Designing a Minibinder for an Acidobacteriota Peptide Deformylase

This site on peptide deformylase from Acidobacteriota poses a problem of mixed chemistry. Arginines, acidic residues and nonpolar side chains lie among loops with exposed backbone, and a binder must cover the greasy surfaces while leaving the polar groups with partners or with access to water.

The target sequence: MGNPVLRERAQDIPHDRFGTRFLRDLGRDLLRTMFEDNGVGLAAPQVGSGVRVFAYYVPGEGDRDAVPPRVLVNPVLTLVGEPTELGWEGCLSVPGLRGMVPRHPAVKVSTFDTDGNELTFEAEGFHARVIQHEHDHLDGIVFLDRMTDMSSLMFEEEWEQYAKEKDLPVEV

The starting design, an 80-residue minibinder: SVRERRFAKKARILLEQIVLNAQVIDRRSKAIAENGSEDVSPVGQPLDTLEVTIEMLAQTIADYANGTDKNDDRELNLKI

The binder met the target through two helices and a C-terminal loop, or tail. Each variant carried a single change and was compared with the running best, initially the starting design. All structures and effects on binding were computed, and none was measured.

The first design put tyrosine in place of Arg74 in the binder's tail, and predicted affinity fell sharply. Arginine had formed a salt bridge with target Glu157, whereas tyrosine lay against target Asn38 and hydrogen-bonded to target Tyr57. Binder Leu76 lost its contact with that asparagine, and binder Lys10 lost its hydrogen bond to the backbone of target Phe35. The ring may have done its harm by displacing other binder residues from their partners.

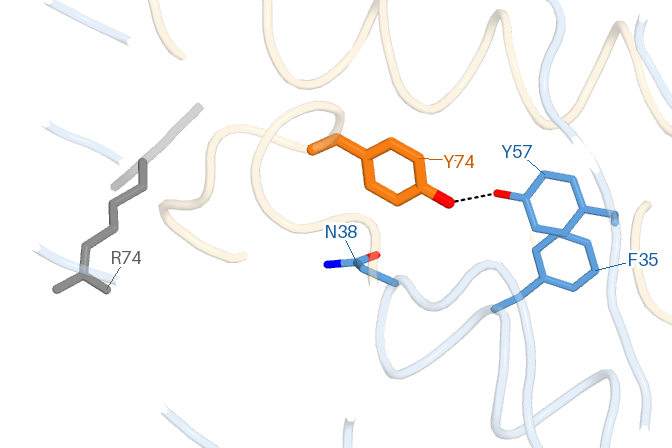
Tyrosine (orange) in place of binder Arg74 (gray), with the old binder laid onto the new pose and target Phe35, Asn38 and Tyr57 in blue. Throughout, dashed lines are the polar contacts of just the one model drawn; the text goes by what most predictions agree on, which may be fewer bonds.

With phenylalanine in place of Ile80, the binder's terminal residue, predicted affinity held steady. Isoleucine had occupied a pocket lined by target Val40, Glu89, Phe126, Arg129, Val130 and His133. Phenylalanine kept all these contacts, and its backbone hydrogen-bonded to that of target Gly90. The pocket apparently accepted a larger nonpolar group without rewarding it.

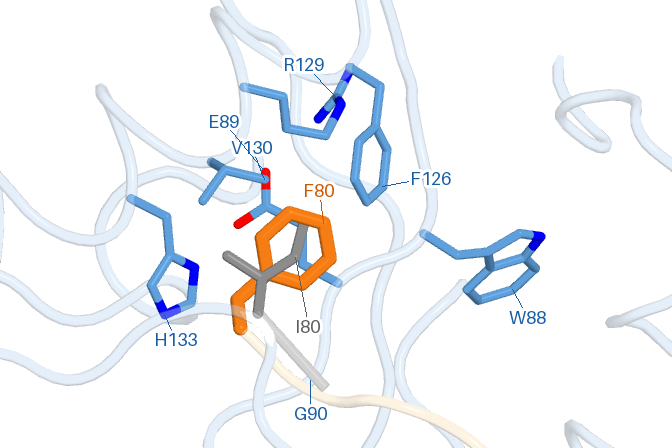
Phenylalanine in place of binder Ile80, among target Glu89, Gly90, Phe126, Arg129, Val130 and His133.

Glutamate in place of Ile13, on the binder's first helix, brought a large fall in predicted affinity. Isoleucine had rested against target Tyr57, which glutamate only grazed. A carboxylate is costly to remove from water and makes a poor cover for an aromatic ring, which probably explains the loss.

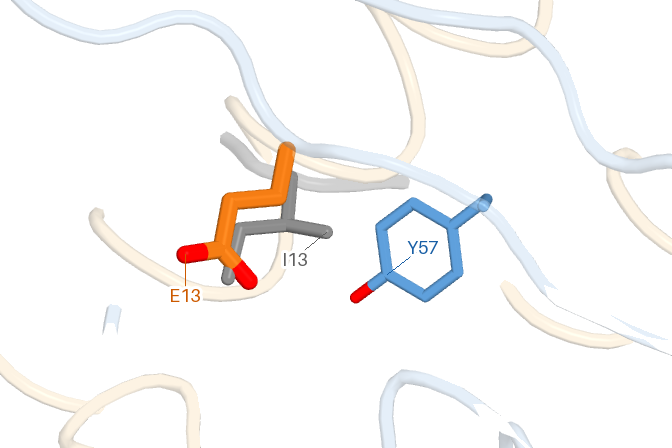
Glutamate in place of binder Ile13, beside target Tyr57.

Glutamate in place of Asn77, in the binder's tail, left predicted affinity about the same. Asparagine had hydrogen-bonded to target Glu160 and Lys164 while touching target Trp159. Glutamate stayed against the tryptophan and formed a salt bridge with the lysine, but it also brought negative charge close to Glu160. Attraction and repulsion may have cancelled.

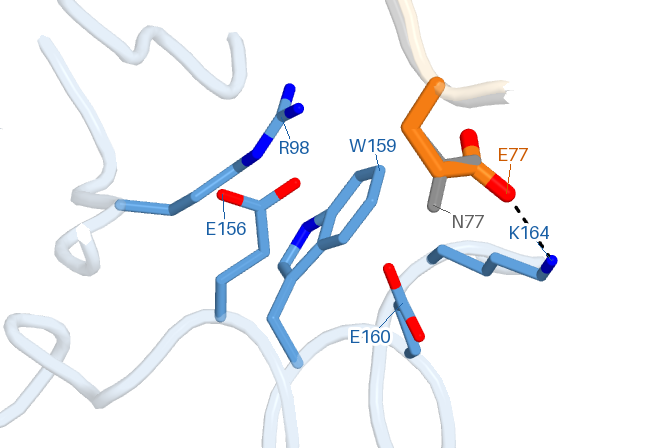
Glutamate in place of binder Asn77, near target Trp159, Glu160 and Lys164.

Aspartate in place of Glu16, on the binder's first helix, made no appreciable difference to predicted affinity. Glutamate had reached the backbone of target Gly60 with a hydrogen bond and touched target Ala66. Aspartate, one methylene shorter, made no lasting contact. These interactions seem to have been worth little, as often happens when water can supply an equivalent hydrogen bond.

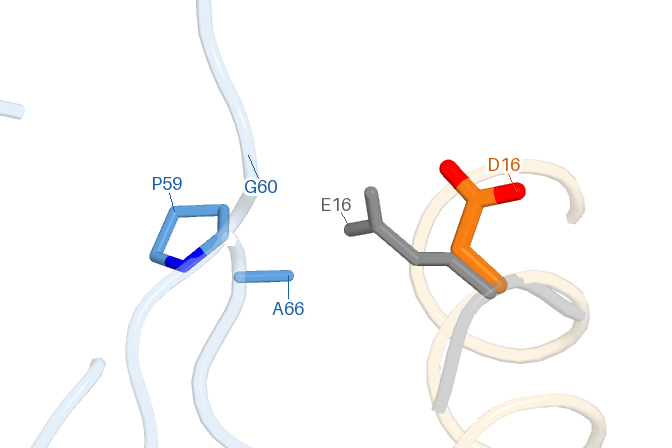
Aspartate in place of binder Glu16, with target Pro59, Gly60 and Ala66.

When aspartate stood in place of Leu20, a turn further along that helix, predicted affinity fell. Leucine had covered target Ala66 and Pro68, while aspartate scarcely reached the alanine. Binder Glu16 also lost its contact there. A short, charged side chain was presumably a poor match for this small nonpolar patch.

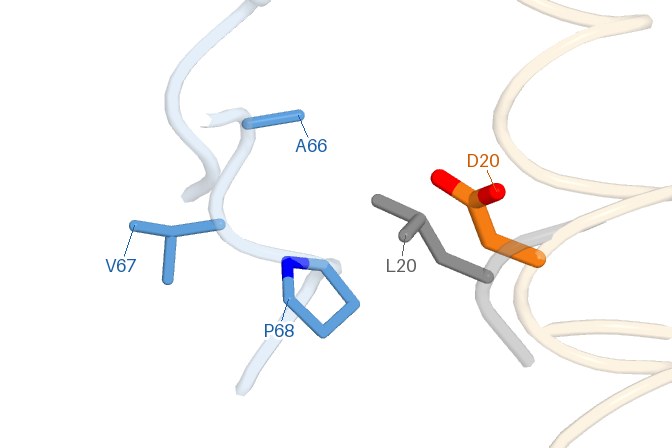
Aspartate in place of binder Leu20, opposite target Ala66, Val67 and Pro68.

Tyrosine in place of Arg6, early in the binder's first helix, kept predicted affinity level. Arginine had only brushed target Asn38, and tyrosine formed a hydrogen bond with it. A new hydrogen bond need not be a net gain, since both partners must give up water to make it.

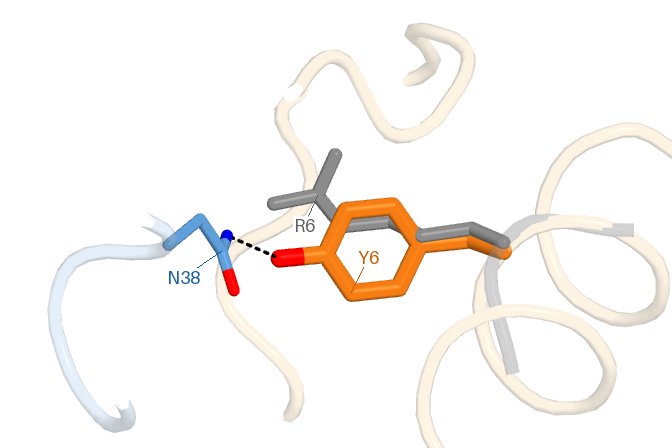
Tyrosine in place of binder Arg6, near target Asn38.

Another design had glutamine in place of binder Ile80, and predicted affinity fell. Glutamine hydrogen-bonded to the backbones of target Trp88 and Gly90, but gave up isoleucine's contacts with target Phe126, Arg129 and Val130. Since phenylalanine had kept those contacts at no cost, filling the pocket with nonpolar surface appeared to matter more than adding polar bonds.

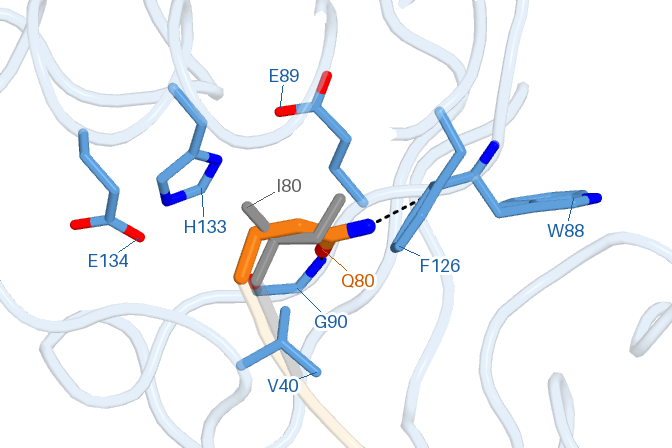
Glutamine in place of binder Ile80, among target Val40, Trp88, Glu89, Gly90, Phe126 and His133.

With glutamine in place of binder Glu16, predicted affinity was essentially unchanged. The neutral amide preserved both the hydrogen bond to the backbone of target Gly60 and the contact with target Ala66. Taken with the aspartate design, this suggested that the position depended on neither charge nor exact length.

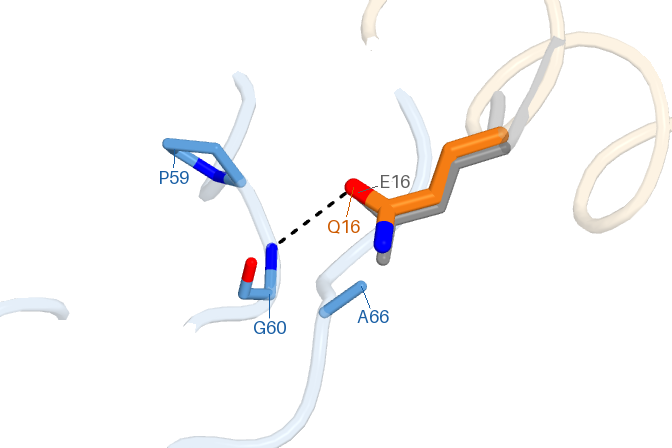
Glutamine in place of binder Glu16, with target Pro59, Gly60 and Ala66.

On the binder's second helix, isoleucine in place of Val52 left predicted affinity roughly where it was. Valine had sat against target Leu31 and Arg32, and the extra carbon extended the contact to target Arg28. Meanwhile binder Met56 lost touch with target Arg32, so the packing may simply have been redistributed.

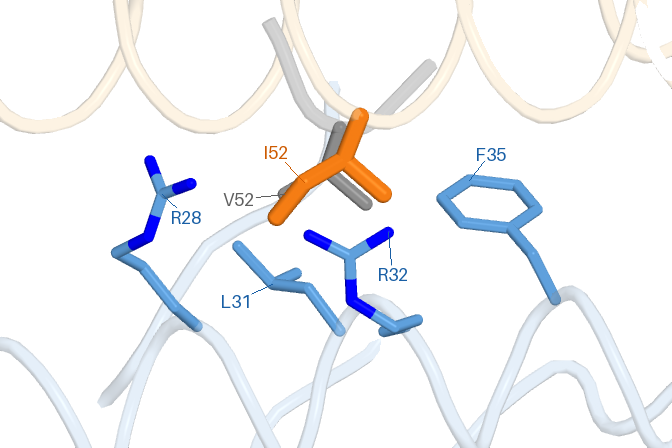
Isoleucine in place of binder Val52, facing target Arg28, Leu31, Arg32 and Phe35.

Asparagine in place of Leu76, in the binder's tail, made predicted affinity fall steeply. Leucine had leaned on target Asn38, and its replacement found no stable partner. Binder Lys10 also lost its hydrogen bonds to target Phe35 and Asn38. As with tyrosine at binder position 74, a change in the tail disturbed a contact of the first helix, suggesting that the leucine helped organize this junction.

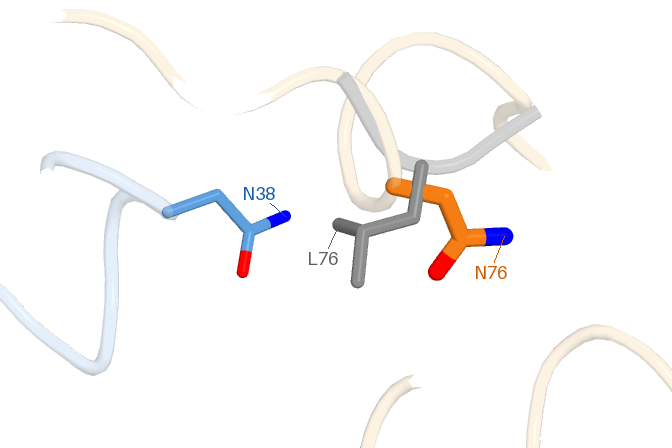
Asparagine in place of binder Leu76, near target Asn38.

Aspartate in place of Glu55, on the binder's second helix, had no clear effect on predicted affinity. Either acid formed a salt bridge with target Arg32. Arginine is long and flexible, which may have let it accommodate the shorter partner.

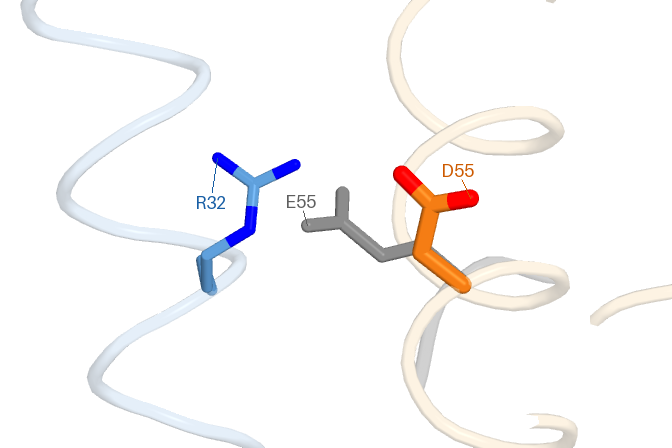
Aspartate in place of binder Glu55, beside target Arg32.

With valine in place of Lys10, on the binder's first helix, predicted affinity fell. Lysine had donated hydrogen bonds to target Asn38 and the backbone of target Phe35. Valine, which is short and has no side-chain donor, made only glancing contact with the asparagine. The missing bonds were the likely cause.

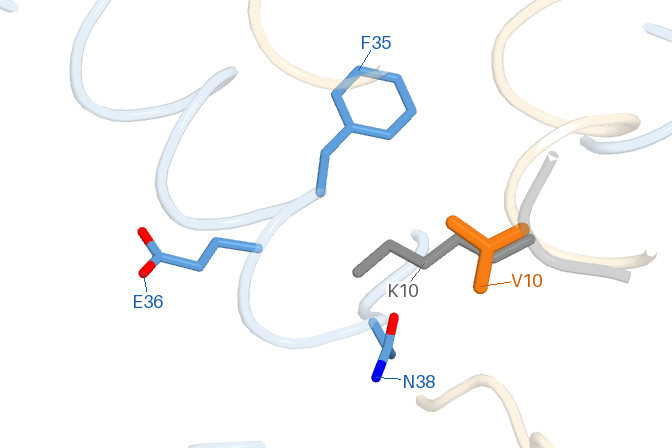
Valine in place of binder Lys10, with target Phe35, Glu36 and Asn38.

Histidine in place of binder Arg74 gave about the same predicted affinity as the running best. The salt bridge to target Glu157 disappeared, and histidine merely skimmed target Glu160. The bridge therefore looked dispensable, and the earlier fall with tyrosine was more plausibly due to the rearrangement around target Asn38.

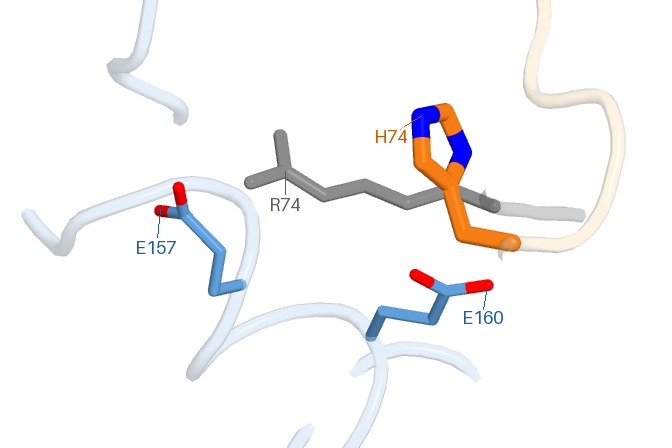
Histidine in place of binder Arg74, near target Glu157 and Glu160.

When glutamate was put in place of Asp48, on the binder's second helix, predicted affinity stayed level. Aspartate had made salt bridges with target Arg24 and Arg28, but the longer acid hardly engaged either. New contacts elsewhere, including a hydrogen bond from binder Gln17 to the backbone of target Val58, may have compensated, or the bridges may have contributed little.

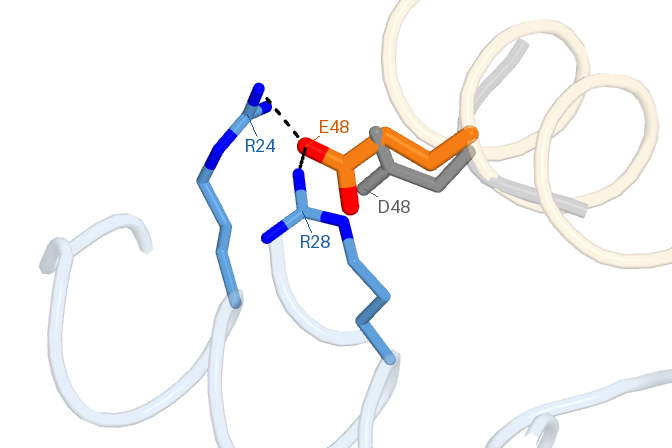
Glutamate in place of binder Asp48, opposite target Arg24 and Arg28.

With histidine in place of Gly44, on the binder's second helix, predicted affinity rose. Glycine, lacking a side chain, had scarcely met target Arg24 and Asp115. Histidine lay against both and hydrogen-bonded to the aspartate. Nearby, binder Ser41 gained a contact with target Asp115 and a hydrogen bond to target Asn117, although binder Gln45 lost its bond to target Thr114. Filling vacant space with a ring that could also hydrogen-bond probably helped, as might replacing flexible glycine in a helix. This design became the running best.

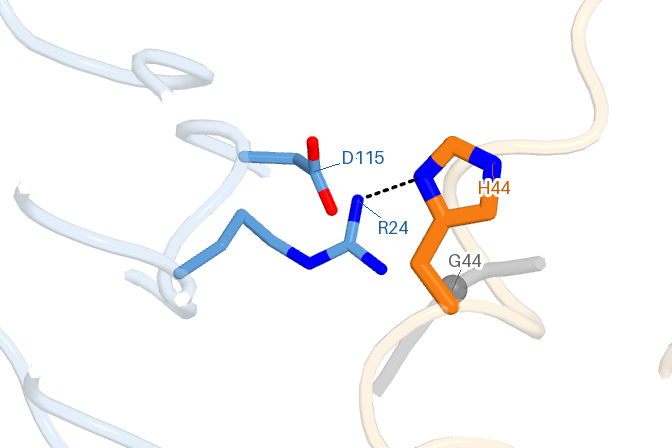
Histidine in place of binder Gly44, with target Arg24 and Asp115.

The next design kept His44 and put threonine in place of Asn21 on the binder's first helix, giving a rise in predicted affinity. Both side chains made only marginal contact with target Pro68 and Pro69, so the local contacts did not explain the result. Elsewhere, binder Gln45 regained its hydrogen bond to target Thr114, and the backbone of binder Ser41 bonded to target Asn117. The threonine was carried forward in the new running best.

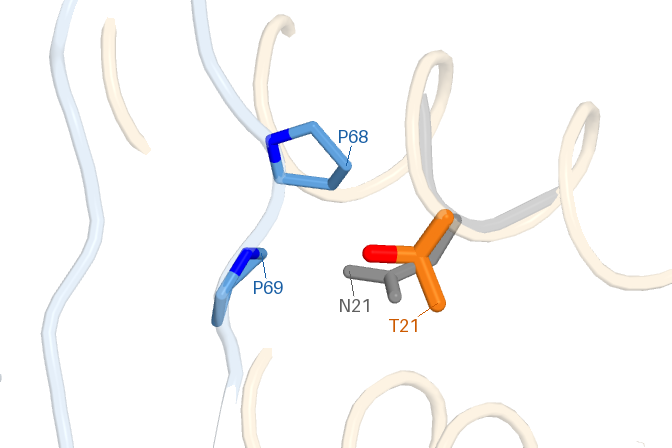
Threonine in place of binder Asn21, near target Pro68 and Pro69.

On that background, asparagine in place of binder Lys10 caused predicted affinity to fall. Lysine's hydrogen bonds to target Phe35 and Asn38 vanished, and no persistent contact replaced them. Asparagine can donate hydrogen bonds but, like valine, is much shorter than lysine, so polarity without reach seemed insufficient. The lysine was retained.

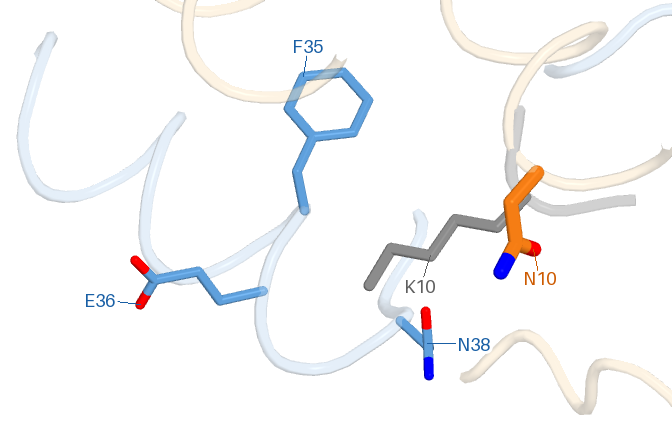
Asparagine in place of binder Lys10, with target Phe35, Glu36 and Asn38.

The best design overall combined histidine in place of Gly44 with threonine in place of Asn21. Its predicted affinity ranked far above that of the starting design, and its interface was modelled with confidence.

Its sequence: SVRERRFAKKARILLEQIVLTAQVIDRRSKAIAENGSEDVSPVHQPLDTLEVTIEMLAQTIADYANGTDKNDDRELNLKI

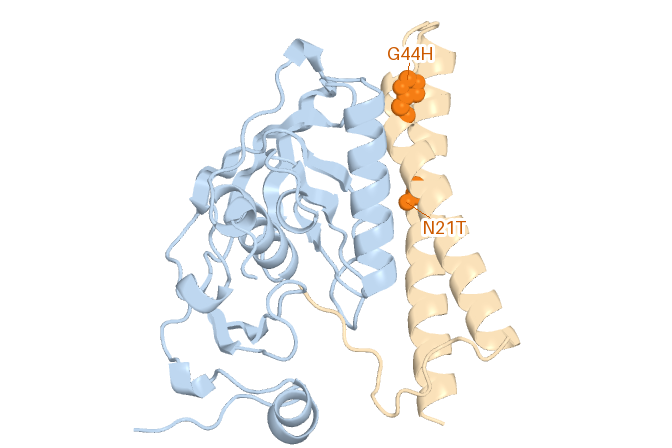
The whole final complex, with the target in pale blue, the binder in pale orange and the side chains of binder Thr21 and His44 as orange spheres.

Against this target, the predictions favored nonpolar side chains at binder position 13, against target Tyr57, and at position 20, against target Ala66 and Pro68. They favored isoleucine or phenylalanine at binder position 80, in the pocket containing target Phe126 and Val130. Around target Asn38, they preferred a long hydrogen-bond donor, lysine, at binder position 10, together with leucine at 76. Histidine at binder position 44 suited the surface by target Arg24 and Asp115, and threonine at 21 was favored alongside it for reasons that remained unclear.

Binder positions 6, 16, 48, 52, 55 and 77 tolerated the changes tried, although 48 and 55, which faced target arginines, were only ever acidic. The predictions argued against acids at binder positions 13 and 20, polar amides at 76 and 80, short side chains at 10, and tyrosine at 74. In general, they favored keeping the nonpolar patches covered and the contacts around target Asn38 intact over adding an isolated hydrogen bond or salt bridge.